# Side-chain swaps in a minibinder against a bacterial MIF-related protein

The target is a phenylpyruvate tautomerase MIF-related protein from Gammaproteobacteria.

Target sequence: MPFITFKTNLTLTADQVEQLKSGFGKVIEFVPYKSEQSLMIDFHDQVNLYLKGDNRDSMAYLRIAVFGNPTHQGYAELSHVVTQLISQILHISPQHIYIQYKDIPSWAVAGMFFESNIC

Starting binder: DLLKDYFLLPLDYGSSKDKAWMLFVFRKKNGKREPLRTVKSKDGRSVKELSDEEIKKIAEEAIKEAEAEQ

Predicted complex (target, then binder):
Amino acid sequence: MPFITFKTNLTLTADQVEQLKSGFGKVIEFVPYKSEQSLMIDFHDQVNLYLKGDNRDSMAYLRIAVFGNPTHQGYAELSHVVTQLISQILHISPQHIYIQYKDIPSWAVAGMFFESNIC
Amino acid sequence: DLLKDYFLLPLDYGSSKDKAWMLFVFRKKNGKREPLRTVKSKDGRSVKELSDEEIKKIAEEAIKEAEAEQ
């Protein structure tokens, strides 16, 4: 039940979206019991981003929301691979790729409610 | 087996017209997977076109190179 928000100031082509989607589907498996089967991704391109007060370089911001992983297993691996994947596909410097992880204590899918008591 | 202490992840990063792949090699240590080497190739293939034996050979070479740099 992970949800990835992806934001970039670049314009994404259809091929780039497909490659990022496929790559994210593979790498989400670093998180225990997660797969592409439960992954939703939200792509936003042409976002007005500033880093260090500047918008001239390409950049990306990701939020990875995860249910049921309070110990953050696999996030180091995921951070490393996602950064390299984005850098290779979009030619964005790793220094301009920021990833935020968010622990989600409650989630609903297909009308089924899920709750974690581990904080 | 040389690869028992490693975790391998092949990924596509090319376009439909210019297929490319990369292989992430991690060392398993104390229950954690630490990045060791990333092998990149623009040989016109996708990951699906790589055999398991070819991936193993690529990983073994990358591990030898990384270990030799110590």

All structures and binding changes here are computational predictions, not experimental observations.

## 1. F24H

The binder's F24, on its second strand, rests against the target's H80, V81 and Q84. What does histidine do there?

Predicted affinity decreases sharply, so the starting binder remains the working design. H24 keeps V81 and Q84 but loses H80. A smaller, more polar ring probably covers this helical surface less well.

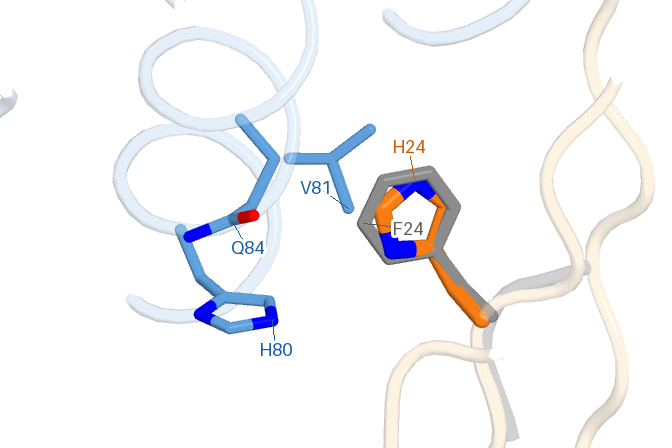
F24H beside the target's H80, V81 and Q84, with the old side chain gray, the new one orange and target residues blue. The close-ups each come from a single predicted structure, whose polar contacts are dashed; some don't hold up in repeat predictions, and the text doesn't count them.

## 2. F24W

How does tryptophan fare in place of the same F24, against the target's H80, V81 and Q84?

This candidate ranks far worse and is dropped. W24 keeps those contacts, and the binder's P10 gains a backbone hydrogen bond to the target's K26. However, the binder's F26 loses H80, suggesting that the larger ring crowds its neighbor.

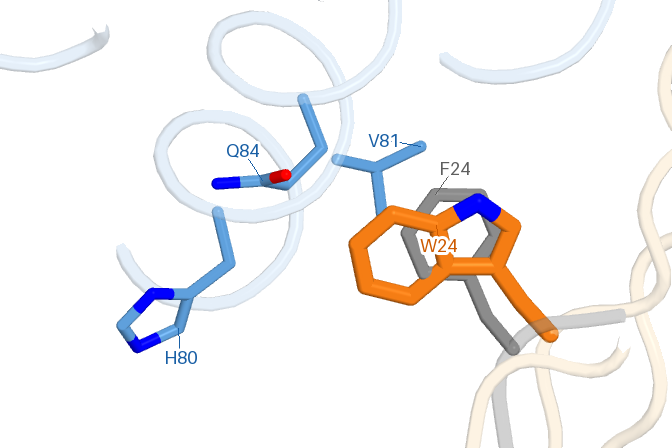
F24W with the target's H80, V81 and Q84.

## 3. Y13R

The binder's loop residue Y13 lies against the target's Q88. What follows from swapping it for arginine?

The ranking is essentially unchanged, and Y13 stays. R13 touches Q88 and hydrogen-bonds to it, while the binder's G14 loses its backbone hydrogen bond to the target's Q19. The gain and loss may cancel.

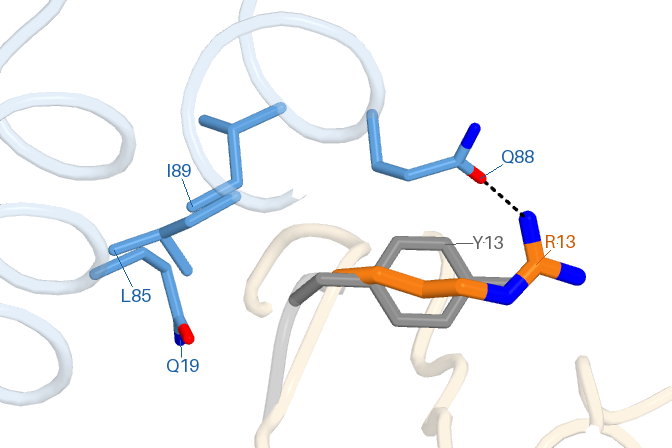
Y13R with the target's Q19, L85, Q88 and I89.

## 4. K40L

K40, on the binder's third strand, also meets the target's Q88. How does leucine compare?

The swap is expected to reduce affinity greatly and is set aside. L40 still touches Q88, but the binder shifts: its L9 leaves the target's F30 and V81 for V27, and its L11 leaves K26. A short, branched side chain may sit poorly here, though the local contact does not explain the movement.

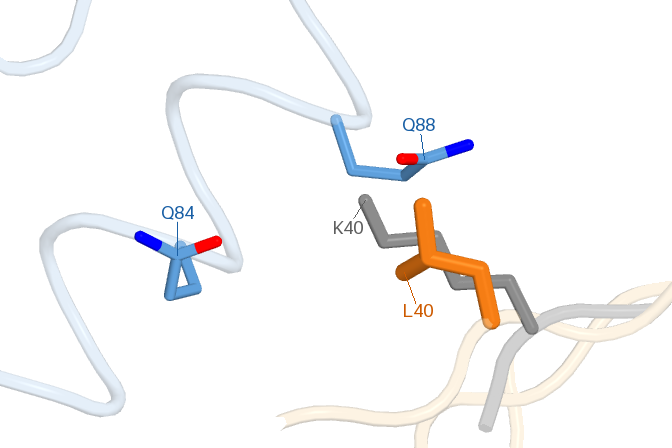
K40L with the target's Q84 and Q88.

## 5. F24Y

Tyrosine adds only a hydroxyl to the binder's F24, which contacts the target's H80, V81 and Q84. What is its effect?

The candidate is predicted to bind far worse, and F24 stays. No reliable binding arrangement emerges, so new contacts cannot be read. Together with histidine and tryptophan, this suggests a snug site that tolerates neither added polarity nor added bulk.

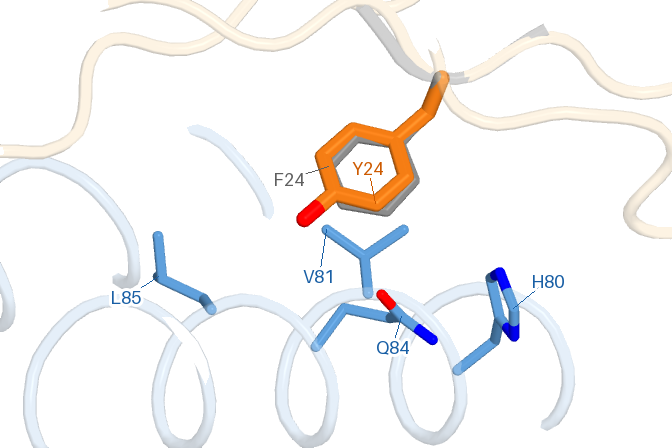
F24Y with the target's H80, V81, Q84 and L85.

## 6. F26S

The binder's F26, on the second strand, nestles among the target's F30, E77, H80 and V81. What happens with serine?

It is far inferior by the score and is discarded. The model cannot place this binder with confidence. Replacing a broad ring with a small polar group probably removes central hydrophobic packing.

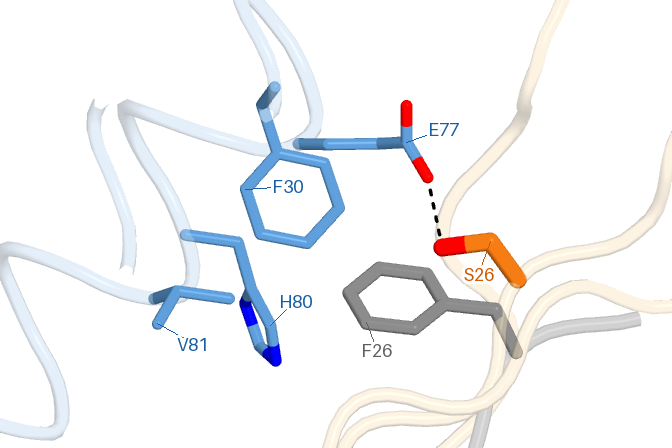
F26S with the target's F30, E77, H80 and V81.

## 7. D12F

D12, on the binder's first strand, only grazes the target's Q19 and L85. What does phenylalanine bring?

Predicted affinity decreases steeply, so D12 is retained. F12 merely brushes the target's S22 and K26. Elsewhere, the binder's L9 loses V81, Y13 trades Q88 for Q19, and G14 loses its hydrogen bond. The ring seems to disturb its neighbors without finding a useful surface itself.

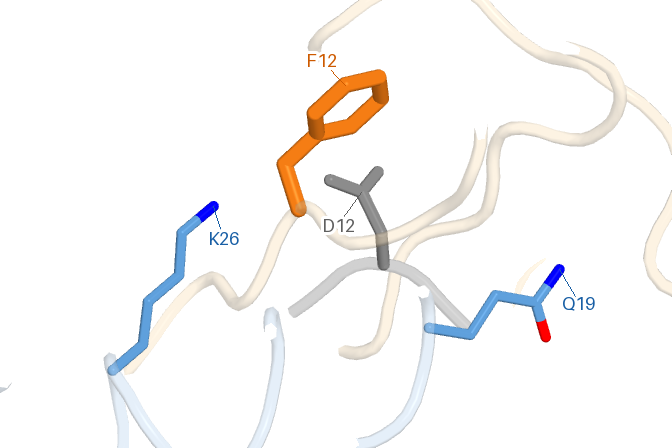
D12F with the target's Q19 and K26.

## 8. F26Y

Suppose the binder's F26 becomes tyrosine, keeping a ring where it meets the target's F30, E77, H80 and V81. How does that rank?

It ranks far worse and is not kept. Its placement on the target is uncertain. Aromatic character alone appears insufficient, perhaps because the hydroxyl lacks room or a hydrogen-bonding partner.

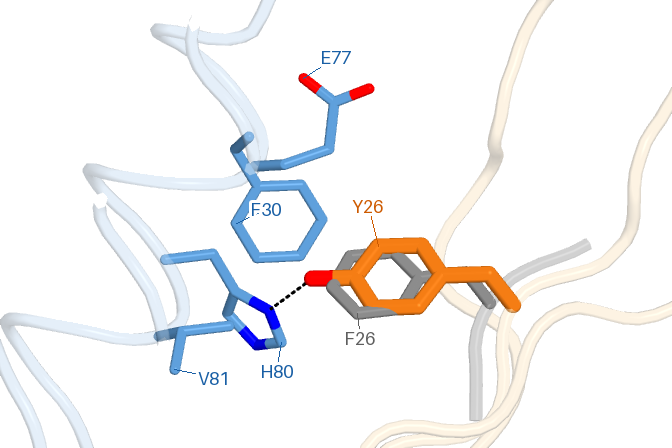
F26Y with the target's F30, E77, H80 and V81.

## 9. L9A

The binder's L9, on the first strand, touches the target's F30 and V81. What comes of shortening it to alanine?

A large reduction in affinity is expected, and the working design stands. A9 reaches F30 but not V81, and the binder's R33 also loses F30. A methyl group probably leaves this hydrophobic patch underfilled.

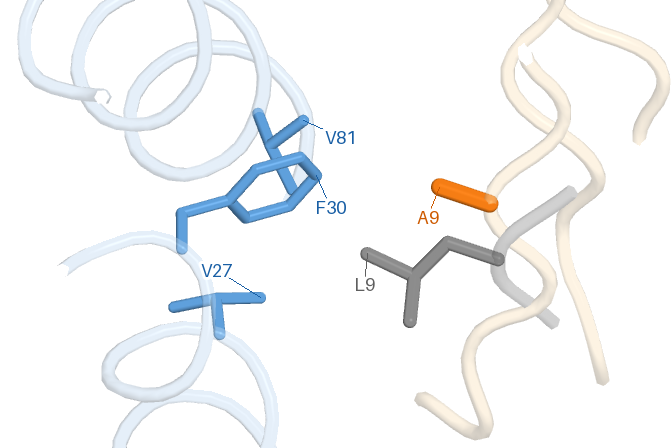
L9A with the target's V27, F30 and V81.

## 10. R33Y

R33, on the binder's third strand, contacts the target's F30 and E77 and forms a salt bridge with E77. How does tyrosine perform?

This candidate is predicted to bind much worse and is dropped. Y33 touches F30, E77, H80 and V81, with a backbone hydrogen bond to H80. But the salt bridge is gone and the binder shifts, taking its L9 off F30 and V81. The added contacts apparently cannot repay those losses.

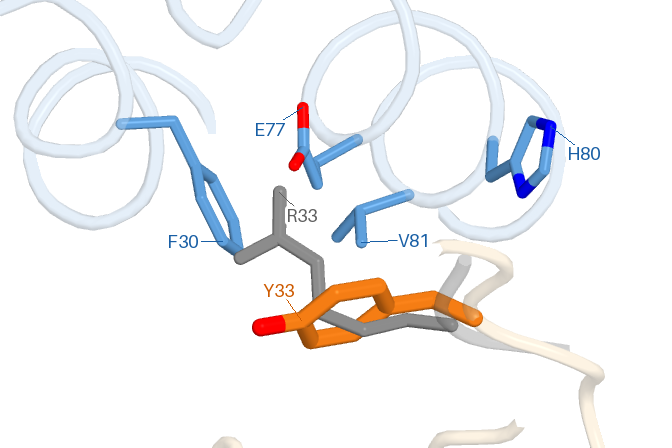
R33Y with the target's F30, E77, H80 and V81, the old binder laid onto the new pose.

## 11. P35A

The binder's P35, also on the third strand, sits against the target's H80. What changes with alanine?

Predicted affinity stays about level, and the working design keeps P35. A35 preserves the H80 contact, although the binder's L11 loses the target's V27. A small nonpolar side chain seems sufficient here.

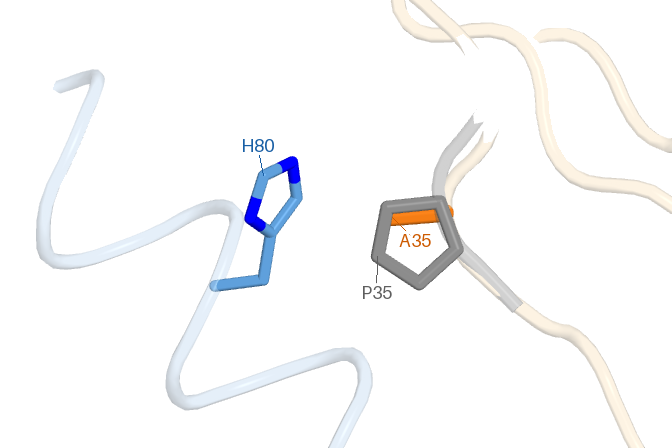
P35A with the target's H80.

## 12. R33F

The binder's R33 lies against the target's F30 and pairs with E77. What if phenylalanine takes its place?

By the score, the result is far inferior, so R33 stays. F33 contacts F30, E77, H80 and V81, and the binder again shifts, its L9 moving from F30 and V81 to V27 and L85. Both aromatic swaps remove the charge pair, which suggests it helps hold the binder in register.

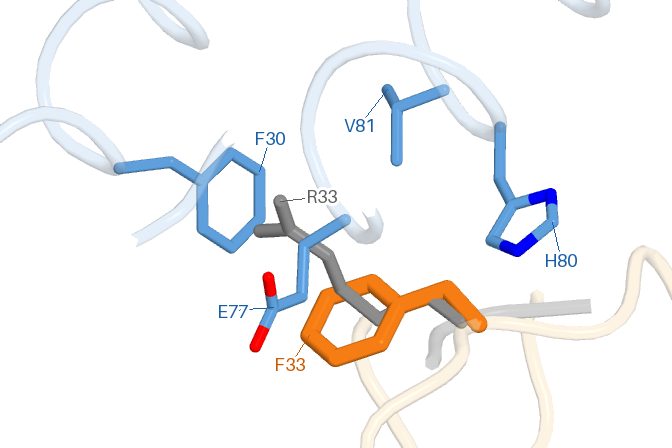
R33F with the target's F30, E77, H80 and V81, the old binder laid onto the new pose.

## 13. F26N

How does asparagine serve in place of the binder's F26, among the target's F30, E77, H80 and V81?

Predicted affinity decreases greatly, and the swap is rejected. No dependable complex is modelled. Like serine, a short amide probably cannot replace the ring's nonpolar surface.

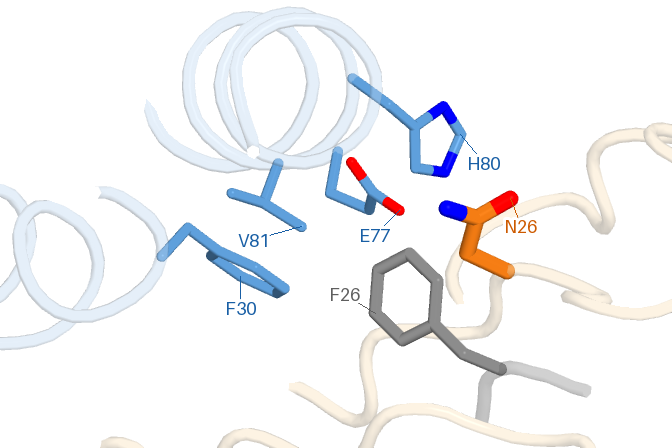
F26N with the target's F30, E77, H80 and V81.

## 14. L9Y

The binder's L9 contacts the target's F30 and V81. What does tyrosine do in that position?

The candidate is predicted to bind better and becomes the working design. Y9 keeps F30 and V81 and also reaches V27, while the binder's M22 gains the target's Q84. The binder's F26 and R33 lose F30, and G14 loses its hydrogen bond to Q19. Fuller coverage of the hydrophobic patch likely outweighs these losses, consistent with alanine's poor showing.

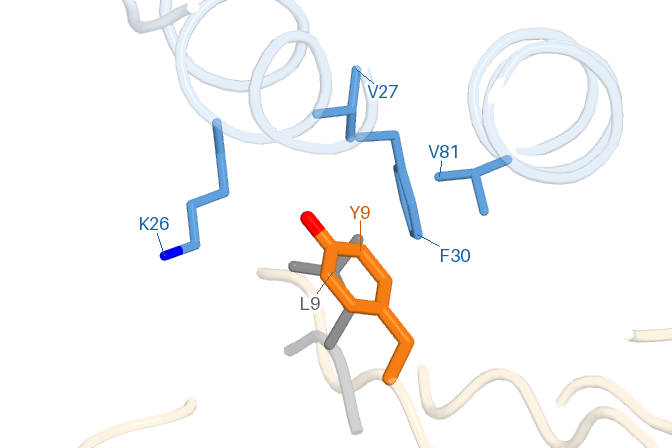
L9Y with the target's K26, V27, F30 and V81.

## 15. F26E

With Y9 in place, the binder's F26 contacts the target's E77, H80 and V81. How does glutamate compare?

The swap is expected to reduce affinity severely, so F26 stays. The model finds no convincing way to dock this candidate. Glutamate gives up the ring's packing, and its negative charge may also repel E77.

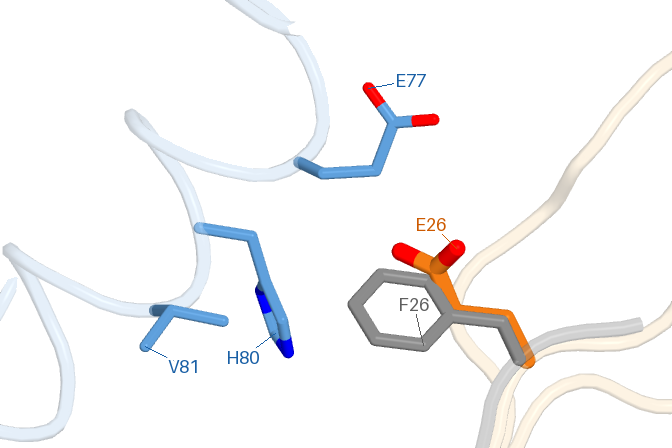
F26E with the target's E77, H80 and V81, the variant laid onto the earlier design's pose.

## 16. Y13R

In the working design, the binder's Y13 now lies against the target's Q88 and I89. What does arginine do in this setting?

It ranks worse and is not adopted. R13 only skims Q19, L85, Q88 and I89, without the hydrogen bond it made in candidate 3. The same swap was neutral there, so its cost likely depends on how much packing tyrosine supplies and whether arginine finds a partner.

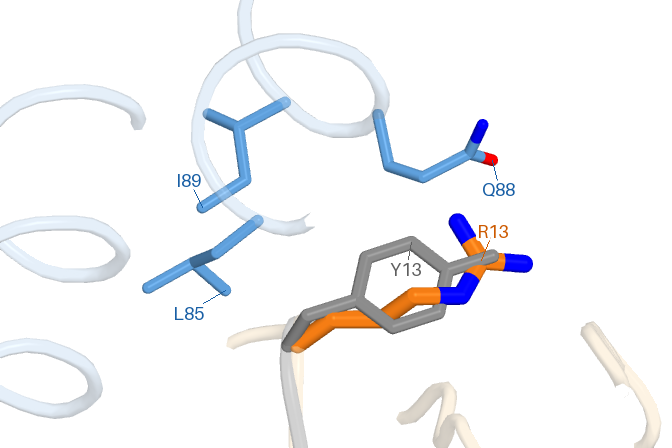
Y13R with the target's L85, Q88 and I89.

## 17. K40Y

The binder's K40 touches the target's Q88. What is the effect of tyrosine?

The two designs are about equal by the score, and K40 remains. Y40 keeps Q88 and hydrogen-bonds to the target's Q84, but the binder's M22 loses both glutamines, possibly offsetting the gain. Unlike leucine, lysine and tyrosine offer reach and a polar tip, which may suit this surface.

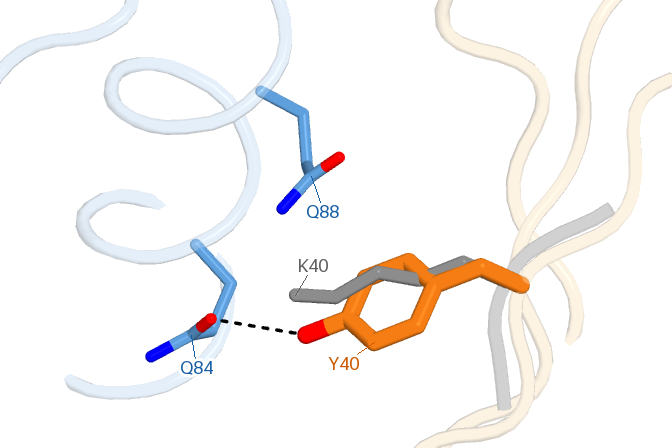
K40Y with the target's Q84 and Q88.

## 18. G14H

The binder's loop residue G14 has only slight contact with the target's Q19. What happens when it becomes histidine?

Predicted affinity decreases, so glycine is kept. H14 likewise just brushes Q19, while the binder's Y13 gains a hydrogen bond to the target's Q88. The contacts do not explain the decline, although the loop may need glycine's backbone freedom.

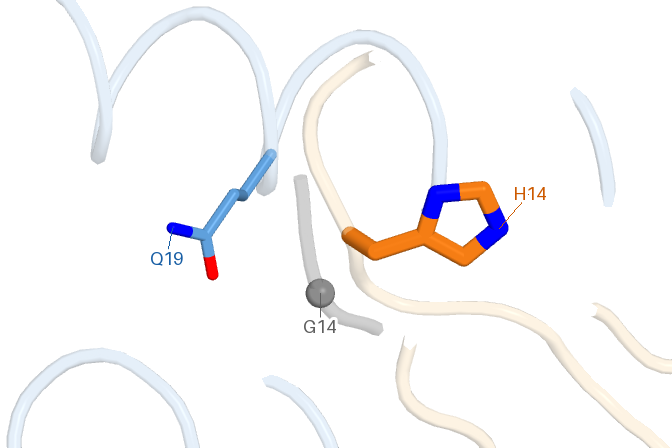
G14H with the target's Q19.

## 19. T38I

T38, on the binder's third strand, makes only glancing contact with the target's H80. How does isoleucine fare?

This swap is expected to enhance affinity and joins the working design. I38 settles against the target's Q84. Isoleucine keeps the β-branching that suits a strand, and its larger nonpolar surface probably fits against the glutamine's methylene groups.

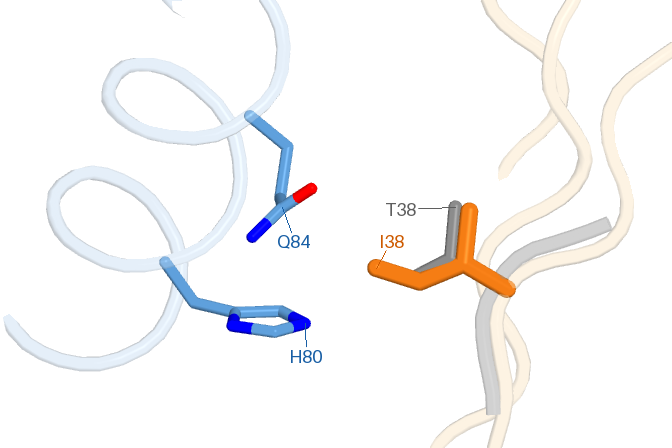
T38I with the target's H80 and Q84.

## What this target wants from a binder

The best design carries L9Y and T38I. It ranks far better than the starting binder, and its interface is modelled with confidence.

Final binder: DLLKDYFLYPLDYGSSKDKAWMLFVFRKKNGKREPLRIVKSKDGRSVKELSDEEIKKIAEEAIKEAEAEQ

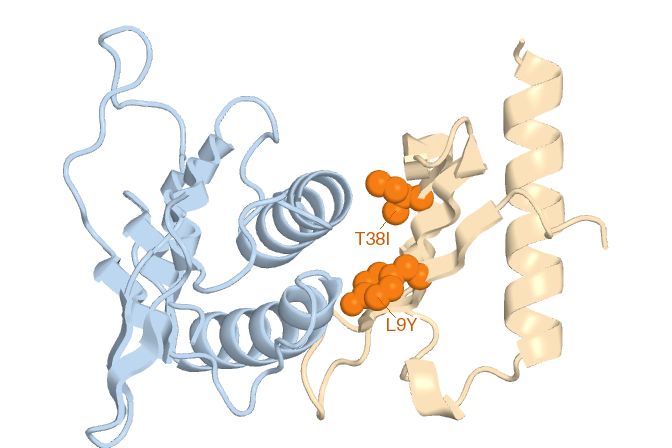
The final complex, with the target pale blue, the binder pale orange and the side chains that differ from the start as orange spheres.

The predictions favor binder strands laid across the target's helices, with phenylalanine at binder positions 24 and 26 covering the area around the target's H80 and V81. Every replacement tried at either position ranks far worse, even tyrosine. Binder position 9 prefers a large side chain, with tyrosine spanning the target's V27, F30 and V81. Position 33 prefers arginine, paired with the target's E77, and position 38 benefits from isoleucine against Q84.

Around these, the binder's Y13 covers the target's Q88 and I89. Position 35 accepts proline or alanine, and position 40 accepts lysine or tyrosine. The binder's F7, L11 and M22 also contact the target, but their preferences are untested.

The predictions disfavor shrinking binder position 9, putting aromatic rings at 12 or 33, and placing histidine at 14, leucine at 40 or, alongside Y9, arginine at 13. Added contacts appear to help only when the central packing and the salt bridge stay in place.